User: A threonine in a loop of my target, the bacterial UPF0235 protein VR67_13490, is touched by both chains of an antibody Fv. How do edits to this Fv fare?

Target: MLDIREDTGGVTIRVRVQPRASKNQLAGEMDGALKVRLAAPPVDGAANRSCCEFIAGLLGVAKTRVEIVHGHTGRNKTVRVAGITAVEARDRLKY

Starting Fv: VH: EVQLVQSGAEVKKPGSSVKVSCKASGGTFSDFIYSWVRQAPGQGLEWMGAIDTFFDKANYAQKFQGRVTITADESTSTAYMELSSLRSEDTAVYYCARDLGFGGSLAYWGQGTLVTVSS VL: NFMLTQPHSVSESPGKTVTISCTRSSGSITDEDVQWYQQRPGSAPTTVIYEDDQRPSGVPDRFSGSIDSSSNSASLTISGLKTEDEADYYCQSHDDSLDAIVFGGGTKLTVL

Structure prediction before any mutation:
């Protein structure tokens, strides 16, 4: 089961990124973390920006509501999404 | 072509500070993580910290917490590392290196900047 | 919170095979990817292996990386050893809890 921590302002989700995929896609879950495959970054894209933009798209929220709060250099990232509940997040991340 | 060009060698007195620059080209500057790694003469590689230029967020190795400041200037595509309260054991070559945020794979390195701290 | 331990030096003759070990002190070697860097005197490091076993473009296929979870270690193997392979070699991984890069102590490879 995906581990989503809620507070009064939003949710926090653990994400495991897998690089060098053919496209951005959900790849299930592992130990409560959301697995995300990221395409090779274009000239303008990096893992952290690409990860946050992909999550924002899945959740239907503005990109500015999504940020990395831990794991900027690592593959295991902790992502915060403002203005959403855990129930809403689980519903939108069903795959 | 990706290039990381660092500022020139410096000689410093104990107790002073040094600020090393790393000018990046190739790709969008704010897309990347810039790490700073030092190497004392005859010694191994030692990670000092990094900055996520997209979020403007620096992270430091515990050994250097309180003495190191890592910053970035997007307008000049330049990352900086400042080390304060210098001592003789800070004599080293200081490298910047670029990372995409996939577990610290440092694919591109600057040429290195020798900082000598003489008493 | 972990260390990566490498032998201080290794040596071998041209044409032979050498293996450099990188042992993780706590947690699993499989938790994070392992990179390997080659450094010649006076030069910046260059990547010879990334993501455990991948070679960058331009690195000969006689360089290979592997992971052994039972010994909690990574290895760099160089077959068909050439004199130009004489260099220092560093393994590197990531400490997820600290969001920090961790280097091994380095191994001086001598080709005799």
């Amino acid at each position: 089961m995906l581990d989503i921590r809620e507070d009064t302002g939003g949710v926090t989700i653990r994400v495991r990124v897998q690089p060098r995929a053919s496209k951005n896609q959900l790849a299930g879950e592992m130990d409560g973390a959301l697995k995300v495959r990221l395409a090779a970054p274009p000239v303008d894209g990096a893992a952290n920006r690409s990860c946050c933009e992909f999550i924002a798209g899945l959740l239907g929220v503005a990109k500015t509501r999504v940020e990395i709060v831990h794991g900027h250099t690592g593959r295991n990232k902790t992502v915060r999404v403002a203005g959403i509940t855990a129930v809403e997040a689980r519903d939108r991340l069903k795959y | 072509e990706v290039q990381l060009v660092q500022s020139g060698a410096e000689v410093k007195k104990p107790g002073s500070s040094v600020k090393v620059s790393c000018k990046a080209s190739g790709g969008t500057f704010s897309d990347f993580i810039y790490s700073w790694v030092r190497q004392a003469p005859g010694q191994g590689l030692e990670w000092m910290g990094a900055i996520d230029t997209f979020f403007d967020k620096a992270n430091y190795a515990q050994k250097f917490q309180g003495r190191v400041t890592i910053t970035a200037d997007e307008s000049t595509s330049t990352a900086y590392m400042e080390l304060s309260s210098l001592r003789s054991e800070d004599t080293a070559v200081y490298y910047c290196a670029r990372d995409l945020g996939f577990g610290g794979s440092l694919a591109y390195w600057g040429q290195g900047t020798l900082v000598t701290v003489s008493s | 919170n972990f260390m990566l331990t490498q032998p201080h030096s290794v040596s071998e003759s041209p044409g032979k095979t050498v293996t450099i070990s990188c042992t993780r002190s706590s947690g699993s070697i499989t938790d994070e990817d392992v990179q390997w860097y080659q450094q010649r005197p006076g030069s910046a490091p260059t990547t010879v292996i990334y993501e455990d076993d991948q070679r960058p473009s331009g690195v000969p296929d006689r360089f290979s990386g592997s992971i052994d979870s039972s010994s909690n270690s990574a290895s760099l193997t160089i077959s068909g050893l050439k004199t130009e392979d004489e260099a220092d070699y560093y393994c590197q991984s990531h400490d997820d809890s600290l969001d920090a890069i961790v280097f091994g102590g380095g191994t001086k490879l001598t080709v005799l």

Model: That residue is Thr73. All structures here, and all verdicts on whether an edit strengthens, weakens or preserves binding, are computed rather than measured. Numbering is sequential along each chain. HC and LC mark the binder's heavy and light chains, and unmarked residues are the target's.

User: What does HC G27E + L100I + G101V do?

Model: It is predicted to be damaging. Originally, HC Gly27 grazes Val43, while the backbones of HC Leu100 and HC Gly101 in CDR-H3 hydrogen-bond to Ala47 and Lys77. The variant cannot be placed reliably, and no single edit can be blamed.

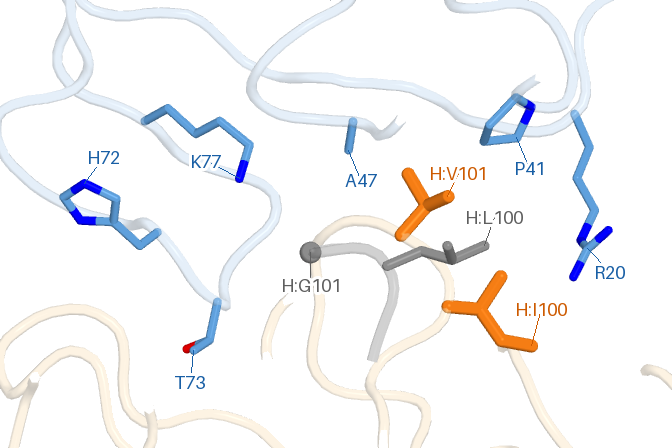
HC L100I + G101V overlaid on the earlier pose near Ala47 and Lys77, with old side chains gray, new ones orange and target residues blue. Only one of the repeated predictions is pictured each time, with dashes for its possible hydrogen bonds; a bond that most other predictions lack is treated as absent in the text.

User: And HC G101R alone?

Model: This is predicted to be severely damaging. No dependable pose shows what becomes of the Lys77 bond. Glycine has no side chain, so the loop may need its small size or backbone freedom.

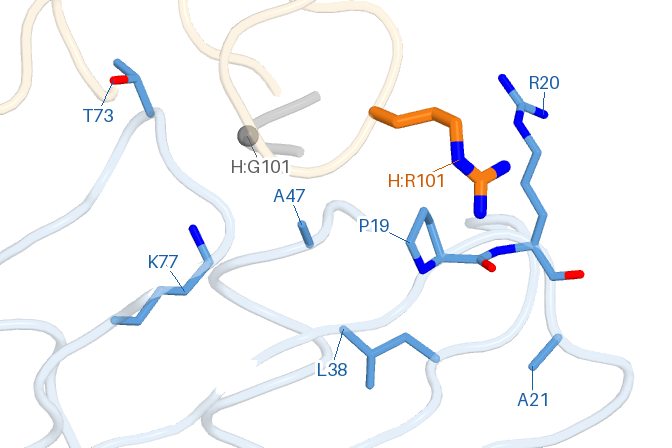
HC G101R overlaid on the earlier pose near Pro19, Leu38 and Lys77.

User: What about HC I33V + LC D96A + LC S97A + LC D99F?

Model: That set is also predicted to be severely damaging, and its pose is uncertain. Beforehand, HC Ile33 rests against His72 and Thr73. In CDR-L3, LC Asp96 contacts His70 and Asn76, LC Ser97 brushes His70, and LC Asp99 hydrogen-bonds along His72 to Gly74. Phenylalanine's side chain cannot make those bonds, which may contribute.

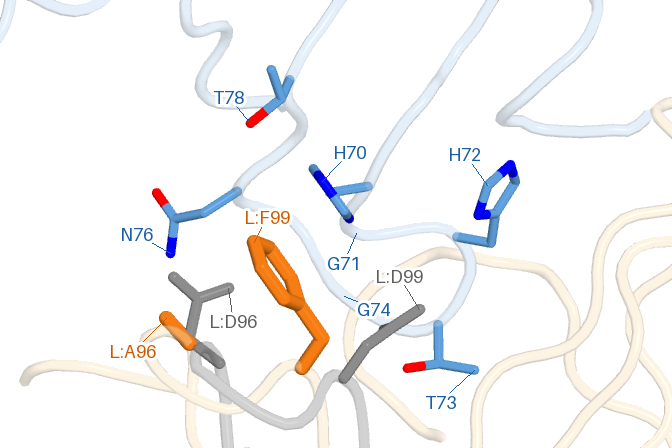
LC D96A + D99F beside the target stretch from His70 to Gly74.

User: How does LC E51Y fare?

Model: It is predicted to be tolerated, leaving the starting design as the running best. This CDR-L2 position trades a salt bridge to Arg20 for packing against Pro19 and Arg20, perhaps an even exchange.

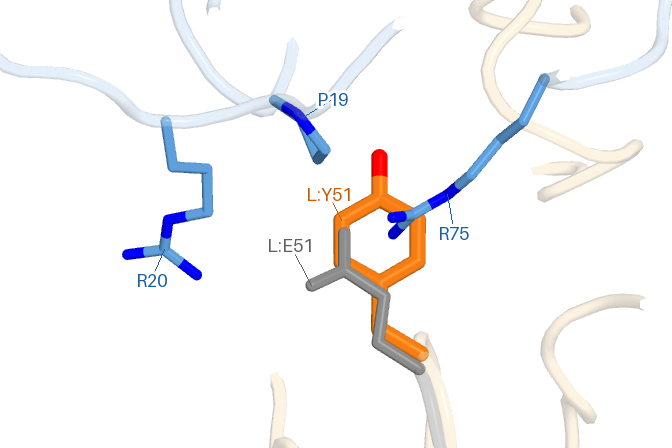
LC E51Y with Pro19, Arg20 and Arg75.

User: And HC D31I + LC Y50Q + LC D96N + LC D99N?

Model: Together they are predicted to be damaging. They remove the charge pairing HC Asp31 with Arg49, the LC Tyr50 ring against Arg20, and two charges beside the Thr73 loop. Without a trustworthy pose, the cause stays open.

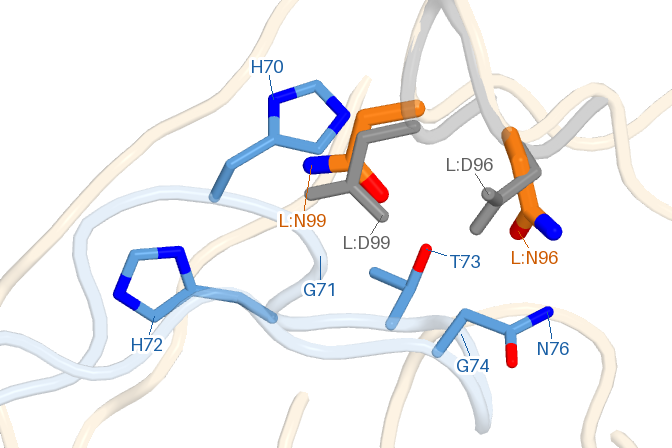
LC D96N + D99N overlaid on the earlier pose near His70, Thr73 and Asn76.

User: What does HC I33Q do?

Model: Glutamine at this CDR-H1 position is predicted to be damaging. Its placement is unresolved, but a flexible polar side chain plausibly replaces isoleucine poorly against His72 and Thr73.

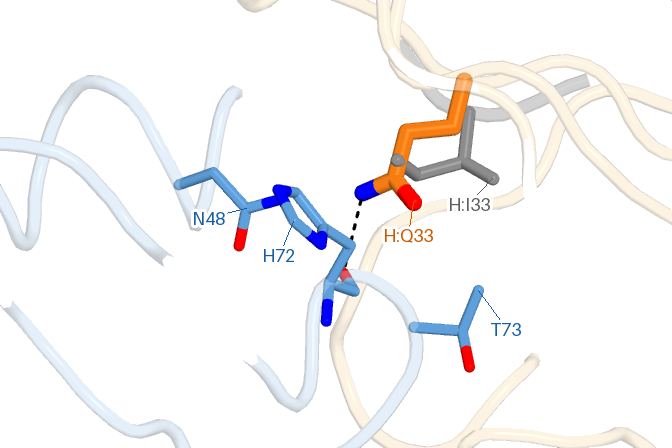
HC I33Q with Asn48, His72 and Thr73.

User: And HC T28I, in the same loop?

Model: The edit is predicted to be tolerated, but is not kept. Threonine has no stable target contact, and isoleucine only skims Arg49. Elsewhere, HC Asp99 gains packing against Thr73, while HC Leu100 loses its Ala47 bond.

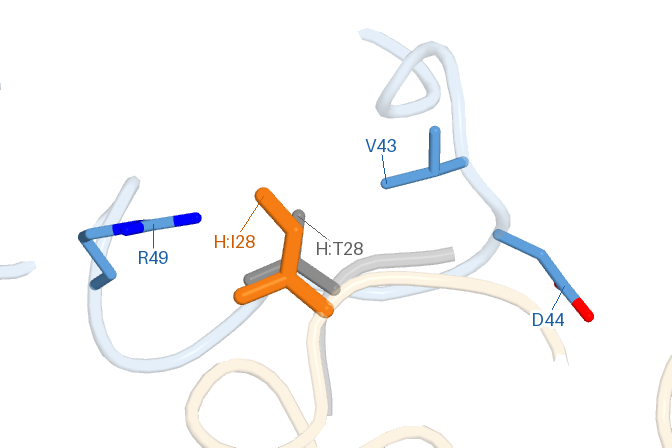
HC T28I with Val43, Asp44 and Arg49.

User: What about HC K57T + LC D33E + LC Y50W?

Model: This variant is predicted to be advantageous and becomes the running best. In CDR-L1, the longer LC Glu33 keeps the salt bridge to Arg75 and adds one to Arg16. HC Thr57 in CDR-H2 still meets His72, and framework residue LC Trp50 still meets Arg20. The extra charge pairing might help here, but no edit is isolated.

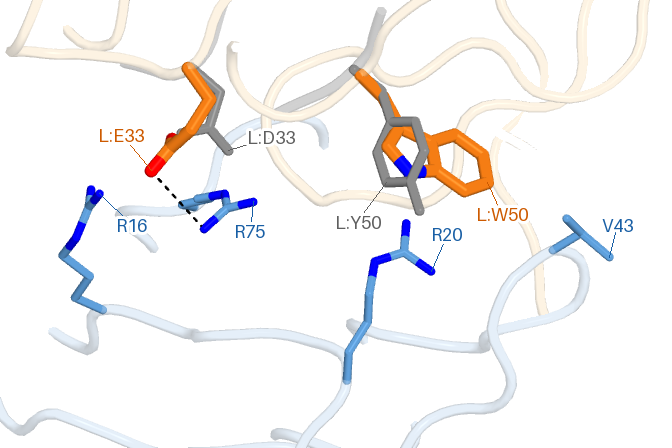
LC D33E + Y50W with Arg16, Arg20 and Arg75.

User: From there, HC G101Y + LC E33D + LC H94Q?

Model: The combination is predicted to be severely damaging, with no credible pose. It shortens the acid reaching Arg16, replaces LC His94 against Thr73 and Gly74, and again enlarges HC Gly101. The earlier arginine result makes that enlargement a suspect.

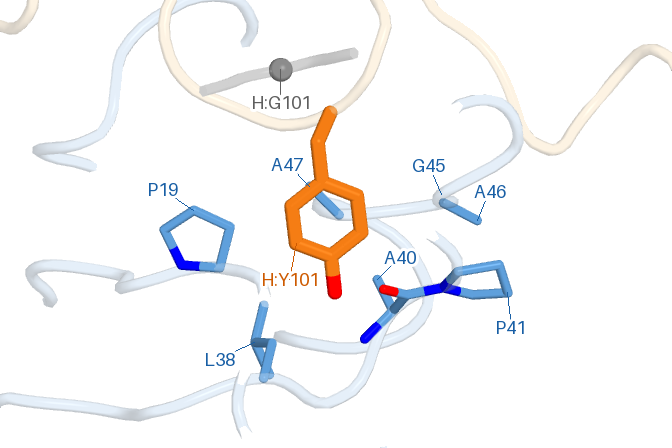
HC G101Y overlaid on the earlier pose near Leu38, Pro41 and Ala47.

User: What about LC D96N alone?

Model: It is predicted to be tolerated, and the running best stands. The backbone bond to His70 survives while the Asn76 contacts go, suggesting that those are dispensable.

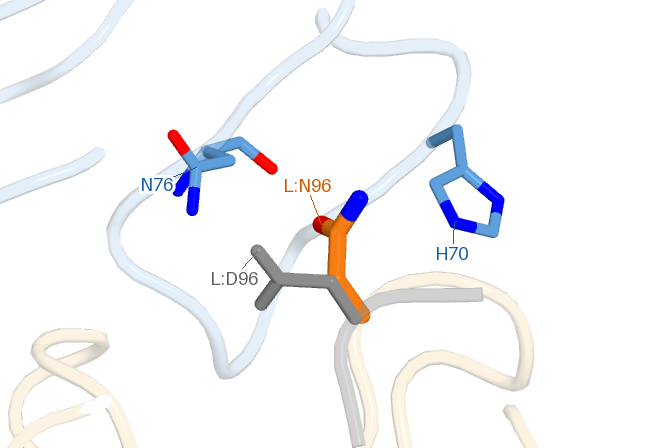
LC D96N with His70 and Asn76.

User: And HC L100Y?

Model: Tyrosine here is predicted to be advantageous and is carried forward. In the running best, leucine only brushes Gly45 and Ala47, whereas HC Tyr100 restores the backbone hydrogen bond to Ala47. The ring may therefore help indirectly, by positioning CDR-H3.

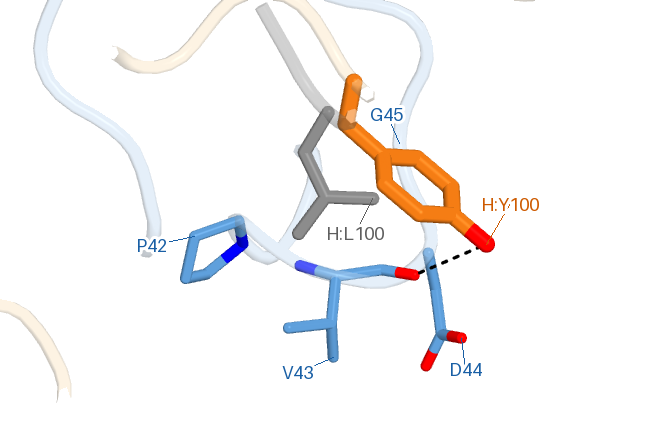
HC L100Y with Pro42, Val43, Asp44 and Gly45.

User: How does LC H94N fare?

Model: On this background it is predicted to be severely damaging. Asparagine keeps a hydrogen bond to Thr73 but loses histidine's packing against Thr73 and Gly74 and its bond to the Gly74 backbone. New HC contacts with Asp44 and Thr73 apparently do not compensate.

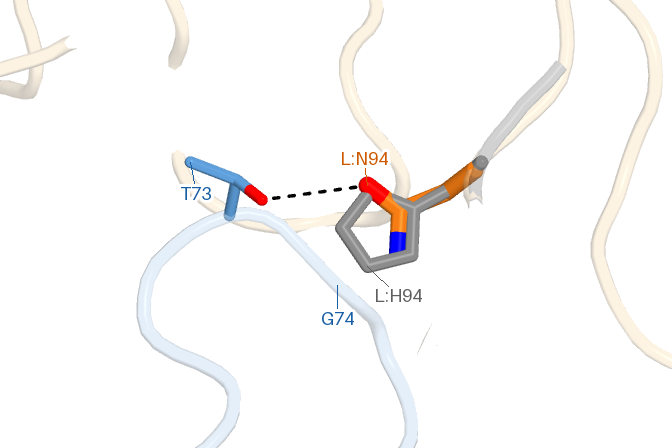
LC H94N with Thr73 and Gly74.

User: And HC D99L + LC W50Y + LC H94N + LC D96N?

Model: This set is predicted to be advantageous, giving a new running best. HC Leu99 packs against Thr73, which aspartate hardly reaches. LC Asn94 now bonds to Thr73's backbone as well as its side chain, and lies against Gly74. LC Asn96 keeps the His70 bond and switches to Asn76's backbone, while LC Tyr50 lacks tryptophan's Arg20 contact. Since LC H94N fares so poorly alone, its effect seems to depend on the accompanying edits, though which one matters is unknown.

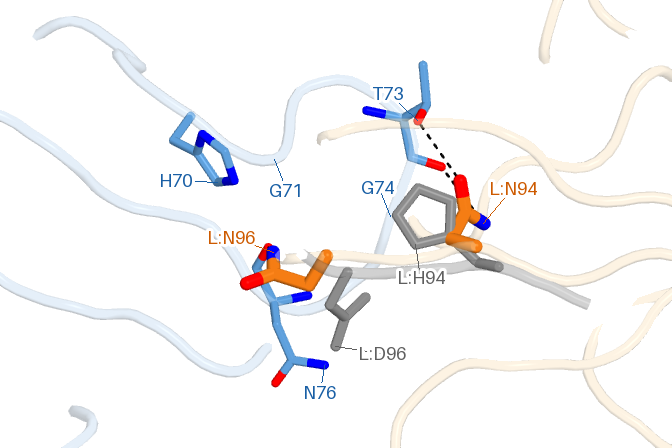
LC H94N + D96N with His70, Thr73, Gly74 and Asn76.

User: What does LC S97L do?

Model: It is predicted to be tolerated and is not adopted. Serine and leucine both merely graze His70, so the added bulk probably finds little to cover.

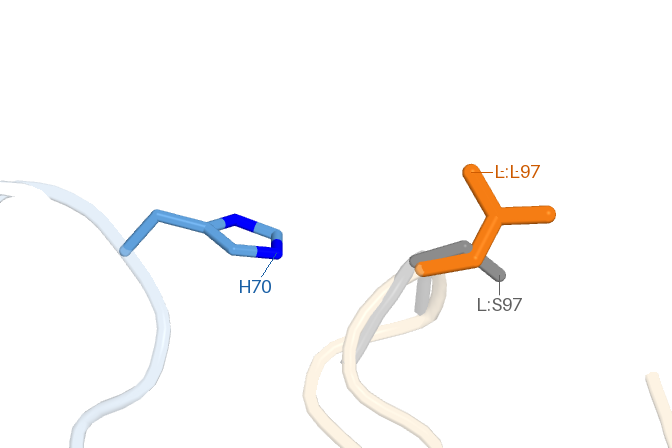
LC S97L with His70.

User: And LC E33D?

Model: Returning to aspartate is predicted to be advantageous, and the edit is kept. The Arg75 salt bridge and packing persist, Pro19 packing goes, and neighbouring LC Glu32 gains a bond to Asn76's backbone. The shorter acid may suit the remodelled interface, though the contacts do not settle why.

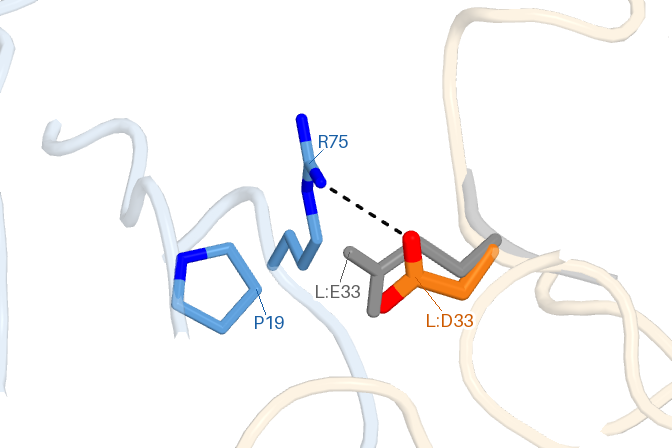
LC E33D with Pro19 and Arg75.

User: Which design is best overall?

Model: That latest variant: VH: EVQLVQSGAEVKKPGSSVKVSCKASGGTFSDFIYSWVRQAPGQGLEWMGAIDTFFDTANYAQKFQGRVTITADESTSTAYMELSSLRSEDTAVYYCARLYGFGGSLAYWGQGTLVTVSS VL: NFMLTQPHSVSESPGKTVTISCTRSSGSITDEDVQWYQQRPGSAPTTVIYEDDQRPSGVPDRFSGSIDSSSNSASLTISGLKTEDEADYYCQSNDNSLDAIVFGGGTKLTVL

It carries HC K57T + D99L + L100Y and LC H94N + D96N, with LC positions 33 and 50 back at their starting residues. It is predicted to be far better than the start, with a confidently modelled interface.

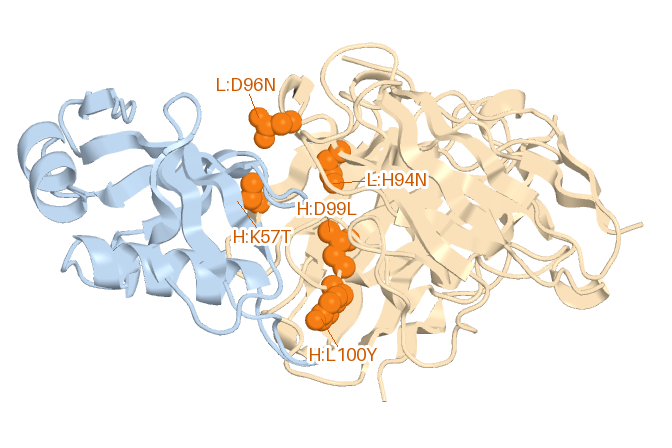
The final complex, with the target pale blue, the binder pale orange and side chains that differ from the start as orange spheres.

User: So what does this target want from a binder?

Model: The predictions favor surrounding Thr73 with aliphatic side chains (HC Ile33, HC Leu99, LC Ile101) while polar ones (LC Glu32, LC Asn94, LC Asn96, LC Asp99) hydrogen-bond to the nearby target backbone. They favor acids facing the arginines: HC Asp31 at Arg49, LC Asp33 at Arg75, and LC Glu51 at Arg20, where tyrosine also serves. Aromatic rings supply further packing, with HC Tyr100 against Pro41, and the unedited HC Phe102 and HC Phe55 against patches around Leu38 and Ile68 respectively.

They disfavor enlarging HC Gly101, putting glutamine at HC position 33, or swapping LC His94 for asparagine alone. Replacing LC Asp99 looks risky, although that evidence comes only from combined edits. Extra hydrophobic bulk at the fringe, at HC position 28 or LC position 97, brings no predicted gain.